The target was bacterial riboflavin synthase: MQGHVDGVGEVVRVEREGDHVLLDVRLPRVVRDVTVLHGSIAMGGVSLTVNAMPEPDVAQVALIPYTWEVTNLRDLTPGDGVNLEGDMLGKFVVEYLERTGRGGPRPGE

The starting antibody Fv, numbered sequentially along each chain, was: VH: QVQLVESGPGRVKPSQTLSLTCTVSGDSISSDNYKWNWIRQPAGKELEWIGRIKSDGRTLYNPSLKSRVTISVDRSKNEFSLTLNSVTAADTAVYFCGREKIGIAIDYWGQGTLVTVSS VL: AIQMTQSPSTLSASVGDRVTITCRASQDVIYKLAWYQQKPGKAPKLLIYDIKKLQSGVPTRFSGSGSGTEFTLTISSLQPDDFASYYCQQLLDSYTFGRGTKVEIK

The predicted pose of the binder on its target:
């Protein structure tokens, strides 16, 4: 998780839902290609579950009270950049498919 | 000690461009800990946030001004700047620059500079 | 953009009074709420951030409270130095200020 940044996302929305804060981040292609609903993504070095994908290139995560208290993610506002790391398993799958010539069409951009 | 000082012309003609510079001393504009803000206040009226910029060039603007405003940073001079196009009398105000400490709010303000839009 | 409604617009008080100023946001600001003091001809000064956190060097008679969309600044015992205008600001997206509250001597 820590020690590798695949790209920089842009925060597009921050909204409270109950006790959680929803954070929507626009993904660069290299991260988008390995990001799926209910999959994993690291944001600012914090491993998180993708709660929703409001757009094909936007991932939403839900920040619970503990994550909120112990990370700097609470400081993000729209327009801010955030360091992203895609799911390691997804990276291996994409690499395998590209090496073998079996990579299908990528969804969206 | 941190200081922010606004500079620029005190008078701008209608339809022209207002340009201001905020010089930062006692702190580095390149720090990841800060966002650099412009705020204005017409005489006897409320504060109006104009926009802010980080050292990496990322900006956020007041939606009501977004079509006319540009904020930029000059790391070599430790400055950030405001450009407001197509000004009218409604743009007459005291203009402040401000340091926003991330996770806090705007904790240091310049003294302000009056800009009058008139013929 | 998030609107901030601040009340009252003017408040008359005496030294020693408990003073309460209110802000209401048009939507949840997710604790990104600050209070400033401004004296005539001067720049604003930060008092409170994150709804209730006291800025360094600000007297403890100032306190903030509230959640979601409703927020309060309280001065527990008004001092002569506290006659000023006070502004709330949300820092979630459009950084909107309230219209201000002028605290005047009674």
């Amino acid at each position: 998780m820590q020690g590798h940044v695949d790209g920089v996302g842009e925060v597009v929305r921050v909204e409270r839902e109950g006790d959680h804060v929803l954070l929507d981040v626009r993904l660069p292609r290299v991260v988008r290609d390995v990001t799926v609903l209910h999959g994993s993504i690291a944001m600012g070095g914090v491993s998180l579950t993708v709660n929703a994908m409001p757009e094909p290139d936007v991932a939403q995560v839900a920040l619970i009270p503990y994550t909120w208290e112990v990370t700097n993610l609470r400081d993000l506002t729209p327009g801010d950049g955030v360091n992203l790391e895609g799911d390691m398993l997804g990276k291996f799958v994409v690499e395998y498919l590209e090496r073998t010539g079996r990579g299908g069409p990528r969804p969206g951009e | 000690q941190v200081q922010l000082v606004e500079s620029g012309p005190g008078r701008v003609k209608p339809s022209q461009t207002l340009s201001l510079t905020c010089t930062v001393s006692g702190d580095s504009i390149s720090s990841d800990n800060y966002k650099w803000n412009w705020i204005r206040q017409p005489a006897g009226k409320e504060l109006e946030w104009i926009g802010r910029i980080k050292s990496d060039g990322r900006t956020l603007y007041n939606p009501s001004l977004k079509s006319r405003v540009t904020i930029s940073v000059d790391r070599s001079k430790n400055e950030f700047s405001l450009t407001l196009n197509s000004v009218t009398a409604a743009d007459t105000a005291v203009y402040f620059c401000g340091r926003e400490k991330i996770g806090i709010a705007i904790d240091y303000w310049g003294q302000g500079t009056l800009v009058t839009v008139s013929s | 953009a998030i609107q901030m409604t601040q009340s009252p617009s003017t408040l008359s008080a005496s030294v020693g009074d408990r003073v309460t100023i209110t802000c209401r946001a048009s939507q949840d600001v997710i604790y990104k709420l600050a209070w400033y003091q401004q004296k005539p001809g001067k720049a604003p000064k930060l008092l409170i951030y994150d709804i209730k956190k006291l800025q360094s060097g600000v007297p403890t008679r100032f306190s903030g409270s509230g959640s979601g969309t409703e927020f309060t600044l309280t001065i527990s015992s008004l001092q002569p130095d506290d006659f000023a205008s006070y502004y709330c600001q949300q820092l979630l997206d459009s950084y909107t200020f309230g219209r201000g509250t002028k605290v005047e001597i009674k």

All structures and outcomes described here were predicted, and none was measured.

Round 1 combined heavy-chain K35->Y with light-chain D28->Q. K35 had hydrogen-bonded to target T77 and formed a salt bridge with D80, while D28 had paired with target R16. The variant was predicted to be affinity-lowering. No reliable binding arrangement emerged, perhaps because both replacements removed a complementary charge.

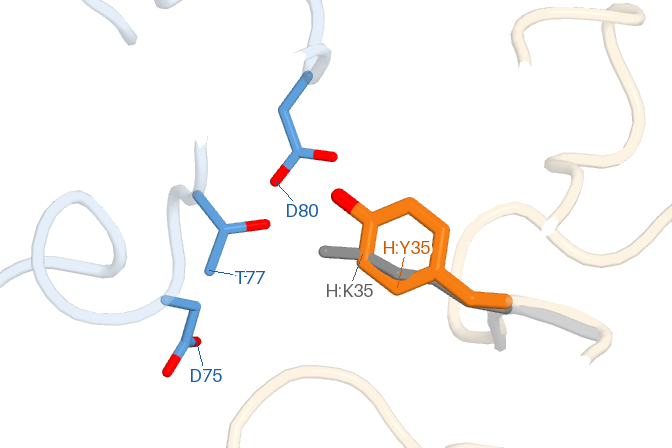
Heavy-chain K35->Y overlaid on the parent complex near target D75, T77 and D80, with the old side chain gray, the new one orange and the target blue. The close-ups each come from a single predicted structure, whose polar contacts are dashed; only those that persist from model to model count as bonds in the text.

Round 2 introduced light-chain I30->S and Y31->N in CDR-L1. I30 had rested against target V14, E15, R16, V21 and W68, and Y31 against W68. Predicted affinity worsened. The antibody could not be placed with confidence, and the smaller, polar side chains presumably covered this partly hydrophobic patch poorly.

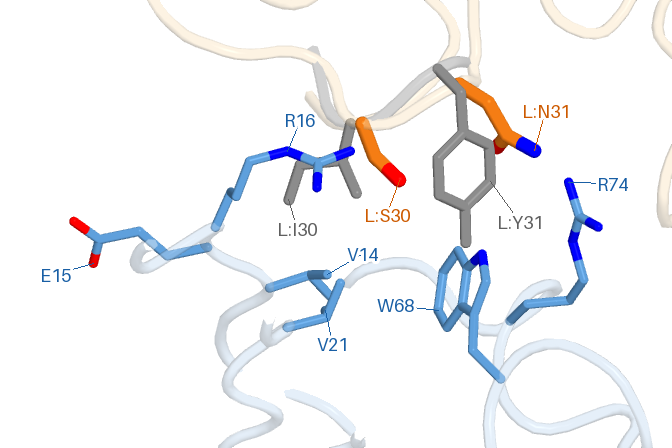
Light-chain I30->S and Y31->N overlaid on the parent complex near target V14, R16, V21 and W68.

Round 3 made light-chain I30->L alone, on the same patch. Modelled target engagement improved, and the variant became the parent sequence. Leucine retained R16, V21 and W68 but gave up V14 and E15, while light-chain Y31 exchanged its W68 contact for packing and a hydrogen bond with target E69. Leucine's different branching may have fitted better while preserving hydrophobic character.

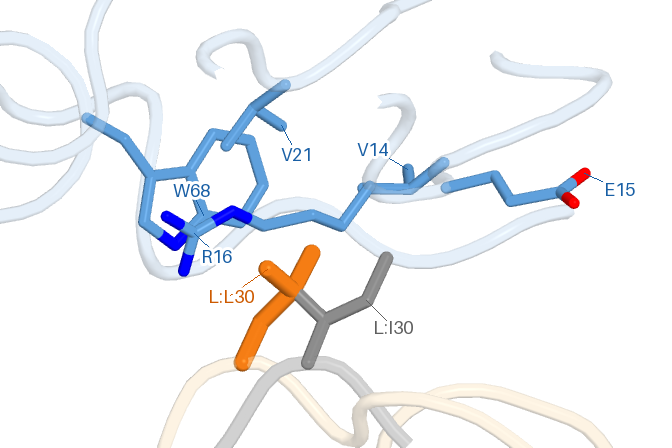
Light-chain I30->L with target V14, E15, R16, V21 and W68.

Round 4 combined heavy-chain D32->S, R58->F and L60->N. D32 had no persistent contact. In CDR-H2, R58 had formed a salt bridge with target E10 and lain against D80 and G81, and L60 had rested on P78. The variant looked like a much worse binder in the prediction. F58 met V8 and G81, and N60 hydrogen-bonded to T77, D80 and the P78 backbone. These gains may not have offset the loss of the salt bridge and of hydrogen bonds from heavy-chain K35 and R52 and light-chain Y31.

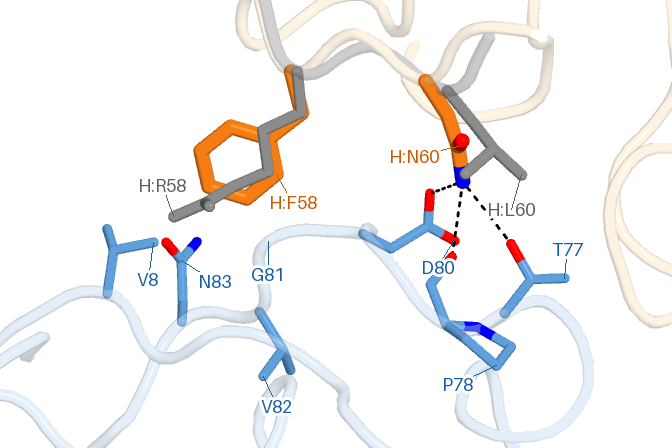
Heavy-chain R58->F and L60->N, with the parent overlaid on the new complex, near target V8, T77, P78, D80 and G81.

Round 5 isolated heavy-chain L60->N, replacing the leucine on target P78. The edit was predicted to disfavor complex formation. Asparagine bonded to the P78 backbone, but heavy-chain R52 lost its own bond there, and K35 switched from T77 to the D75 backbone. In this setting, asparagine seemed to disturb an existing network.

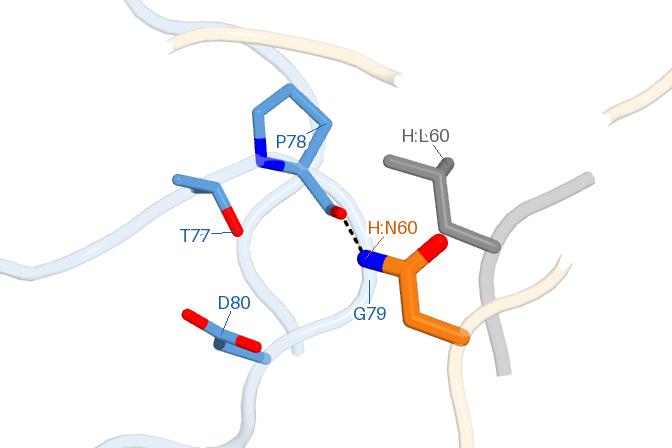
Heavy-chain L60->N with target T77, P78, G79 and D80.

Round 6 tested heavy-chain R58->H, replacing the partner of target E10. The variant was predicted to be strongly affinity-lowering. It yielded no dependable complex. Histidine, shorter and mostly neutral, probably sustained neither the salt bridge nor enough packing to replace it.

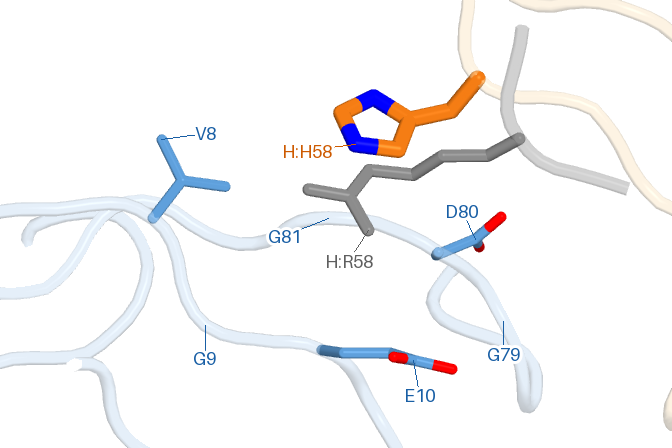
Heavy-chain R58->H with target V8, E10, D80 and G81.

Round 7 paired heavy-chain R58->H, again opposite target E10, with light-chain L91->Y, where leucine had grazed T77. Computed affinity worsened. H58 only brushed E10 and G79, and Y91 remained marginal to T77. The penalty was smaller than for histidine alone, although the contacts of Y91 did not explain why.

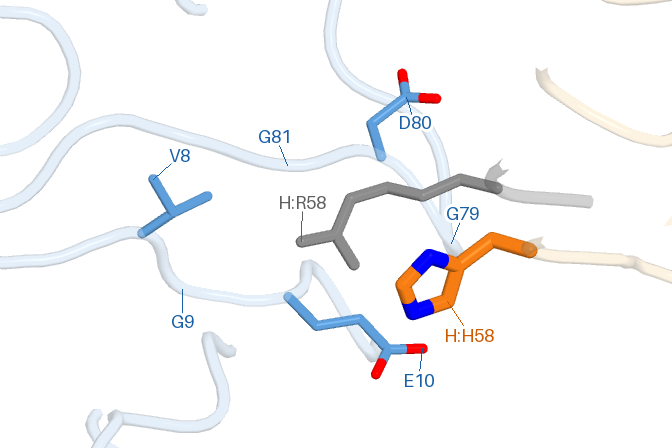
Heavy-chain R58->H with target E10, G79, D80 and G81.

Round 8 joined heavy-chain R58->H, at the E10 contact, to light-chain L30->F, where leucine had packed against target R16, V21 and W68. Predicted engagement was greatly reduced. No credible complex resulted, but histidine alone had done likewise, so the effect of phenylalanine remained unknown.

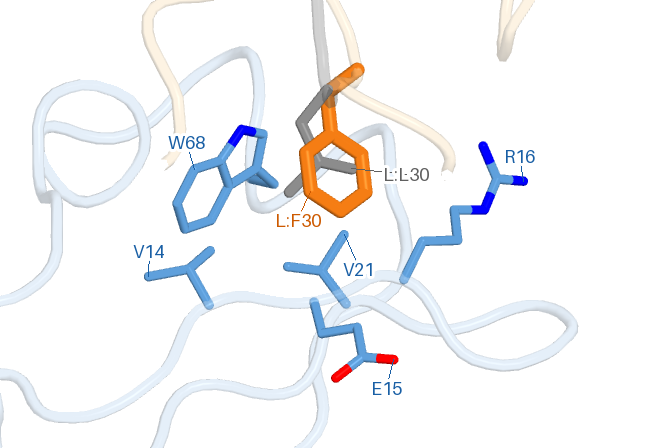
Light-chain L30->F overlaid on the parent complex near target R16, V21 and W68.

Round 9 combined heavy-chain R58->F, T59->D and L60->N. The original residues had respectively paired with target E10, skimmed G79 and rested on P78. The modelled variant looked like a better binder and became the parent sequence. F58 spread across V8, E10, G79, D80 and G81, N60 bonded to the P78 backbone, and heavy-chain K35 and R52 kept their hydrogen bonds. A flat ring plausibly suited this glycine-rich strand surface. Yet F58 and N60 had fared poorly in round 4, alongside D32->S and without D59. Since D59 hardly reached G79, any contribution from it was probably indirect.

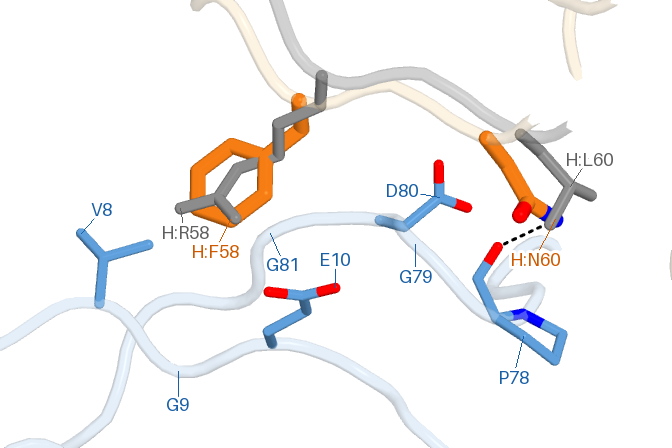
Heavy-chain R58->F and L60->N with target V8, E10, P78, G79, D80 and G81.

Round 10 introduced heavy-chain R52->K and light-chain Y31->R. R52 had hydrogen-bonded to target T77 and the P78 backbone and formed a salt bridge with D80, while Y31 had only lightly touched E69 and R74. The pair was expected to strongly disfavor complex formation. No trustworthy arrangement was found. Lysine may have lacked arginine's capacity to bond in several directions, or R31 may have repelled target R74.

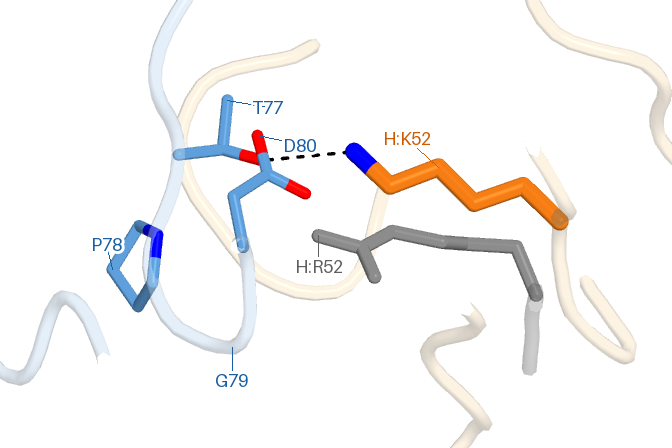
Heavy-chain R52->K with target T77, P78, G79 and D80.

Round 11 made heavy-chain K101->E in CDR-H3 and light-chain S94->G in CDR-L3, where neither residue had touched the target consistently. The variant was predicted to be affinity-enhancing and became the parent sequence. Neither replacement made a lasting contact, and light-chain D93 lost its packing against target P78. The contacts did not account for the gain, although altered charge or loop flexibility might have contributed.

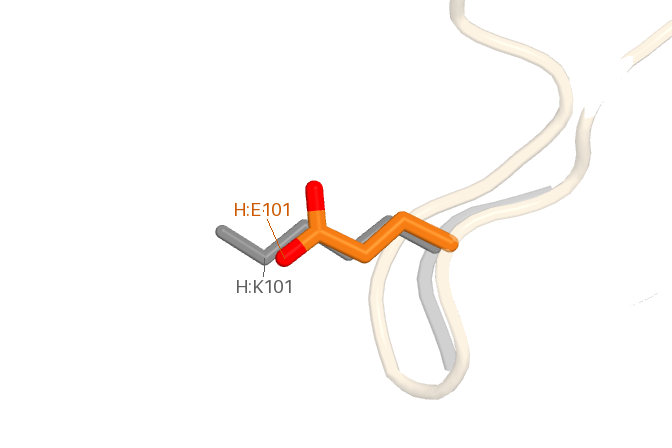
Heavy-chain K101->E, with no target residue near enough to be shown.

Round 12 combined heavy-chain R52->S, F58->R and G103->E. R52 had engaged target T77, P78 and D80, F58 had covered the strand surface, and G103 had grazed D75. Predicted affinity worsened sharply. The binding orientation was unresolved. Serine was probably too short to replace arginine, and glutamate may have repelled D75, but the three effects could not be separated.

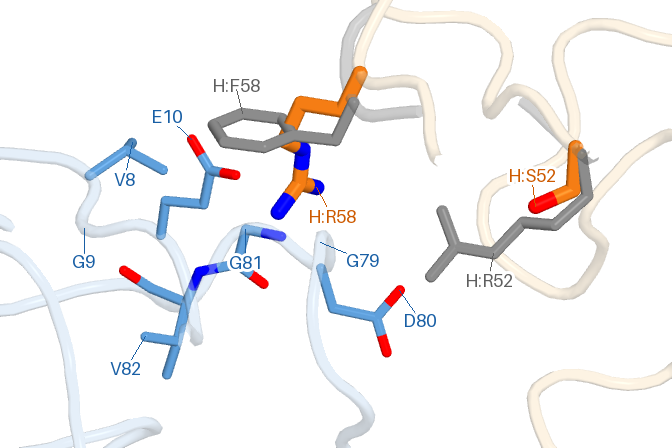
Heavy-chain F58->R and R52->S overlaid on the parent complex near target V8, E10, D80 and G81.

Round 13 tested light-chain D50->I and L92->V. D50 had formed a salt bridge with target R74, and L92 had packed against V14. Computed engagement fell steeply. No convincing complex formed, plausibly because the pair removed a charge partner and shortened a hydrophobic contact at once.

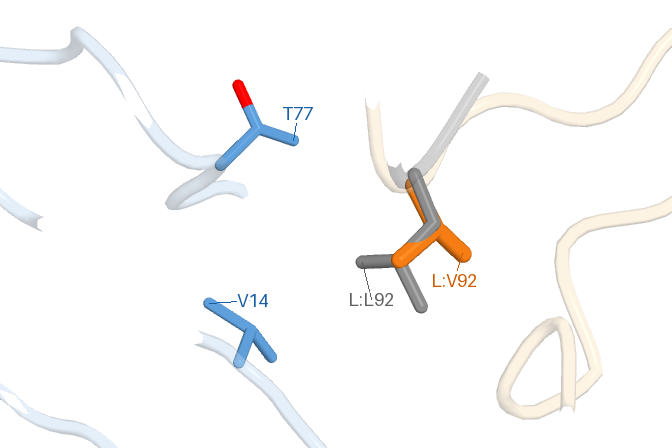
Light-chain L92->V with target V14 and T77.

Round 14 made light-chain L91->T, at the fringe of target T77. The variant looked like a worse binder in the model. Threonine was equally peripheral, but light-chain K32 now lay near the similarly charged target R74. That repulsion, or poorer support for CDR-L3, may have contributed.

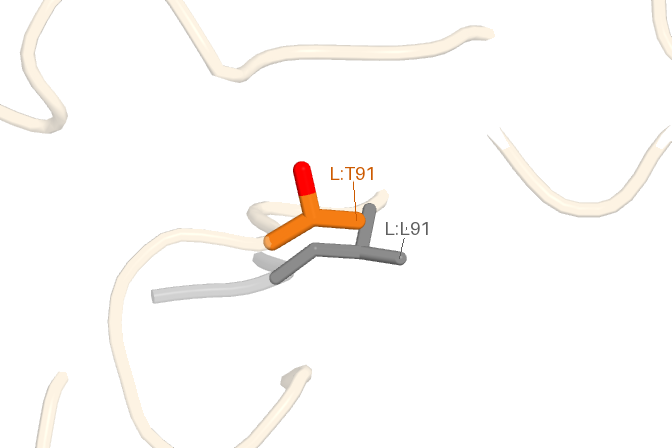
Light-chain L91->T, with no target residue within drawing range.

Round 15 applied the heavy-chain reversions F58->R and N60->L, replacing the ring on the target strands and the bond to the P78 backbone. They were predicted to strongly disfavor complex formation. R58 packed against D80 and G81 without recovering the E10 salt bridge, L60 scarcely met P78, and heavy-chain R52 lost its bond to T77. With D59 present, F58 and N60 thus appeared to be the better-suited pair.

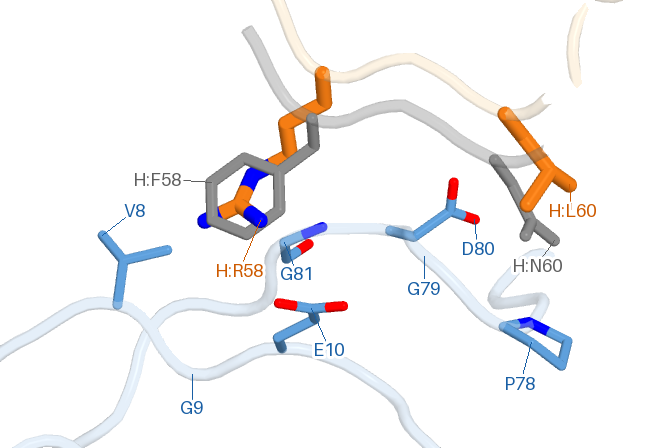
Heavy-chain F58->R and N60->L with target V8, E10, P78, D80 and G81.

Round 16 introduced light-chain L91->P and Y95->G, where both residues had made only glancing contact with target T77. The variant was predicted to be strongly affinity-lowering. Its placement on the target was uncertain. Because little direct contact was at stake, distortion of CDR-L3 by proline and glycine was a reasonable explanation.

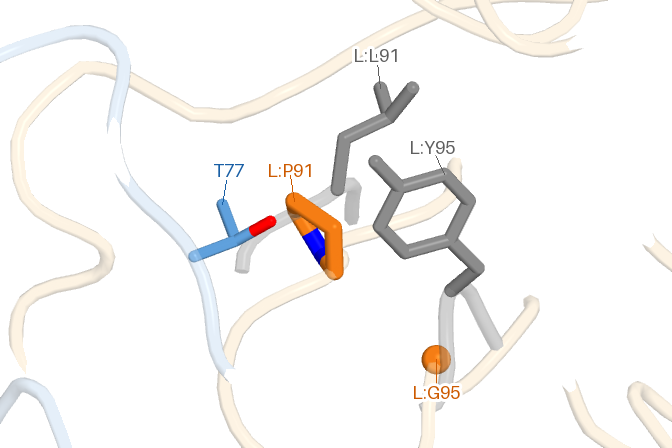
Light-chain L91->P and Y95->G with target T77.

Round 17 tested heavy-chain R52->M alone, replacing the arginine bonded to target T77, P78 and D80. Modelled affinity worsened greatly. No reliable complex was obtained. Methionine offered length without charge or hydrogen-bond donors, suggesting that this position depended on arginine's polar head.

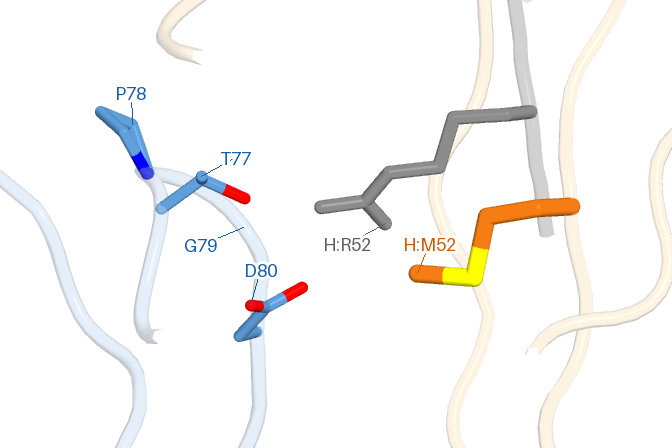
Heavy-chain R52->M with target T77, P78, G79 and D80.

The best design overall came from round 11 and carried heavy-chain R58->F, T59->D, L60->N and K101->E with light-chain I30->L and S94->G. It was predicted to bind far better than the starting antibody, with moderate confidence in its interface.

Its sequence was: VH: QVQLVESGPGRVKPSQTLSLTCTVSGDSISSDNYKWNWIRQPAGKELEWIGRIKSDGFDNYNPSLKSRVTISVDRSKNEFSLTLNSVTAADTAVYFCGREEIGIAIDYWGQGTLVTVSS VL: AIQMTQSPSTLSASVGDRVTITCRASQDVLYKLAWYQQKPGKAPKLLIYDIKKLQSGVPTRFSGSGSGTEFTLTISSLQPDDFASYYCQQLLDGYTFGRGTKVEIK

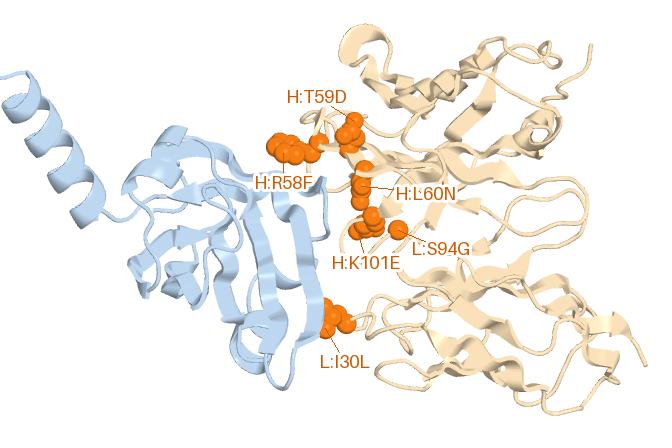
The final complex, with the target pale blue, the binder pale orange and side chains differing from the start as orange spheres.

The predictions favored positively charged hydrogen-bond donors facing target T77, P78 and D80, supplied by heavy-chain K35 and especially R52. Beside them, they favored an aromatic heavy-chain F58 across target V8, E10 and G79 to G81, and N60 at the P78 backbone, though this pair improved on its parent only in the company of D59. The patch around target V14, V21 and W68 suited hydrophobic light-chain L30 and L92, with Y31 reaching W68 and E69. Acidic light-chain D28 and D50 complemented target R16 and R74, although their support came only from combined edits. Light-chain K32 at the R74 backbone and heavy-chain I102 against D75 persisted but were never tested.

The predictions argued against replacing heavy-chain R52, placing histidine at heavy-chain 58, putting small polar residues at both light-chain 30 and 31, or removing the charge pairs. They also disfavored every variant that altered light-chain L91, despite its slight contact with the target.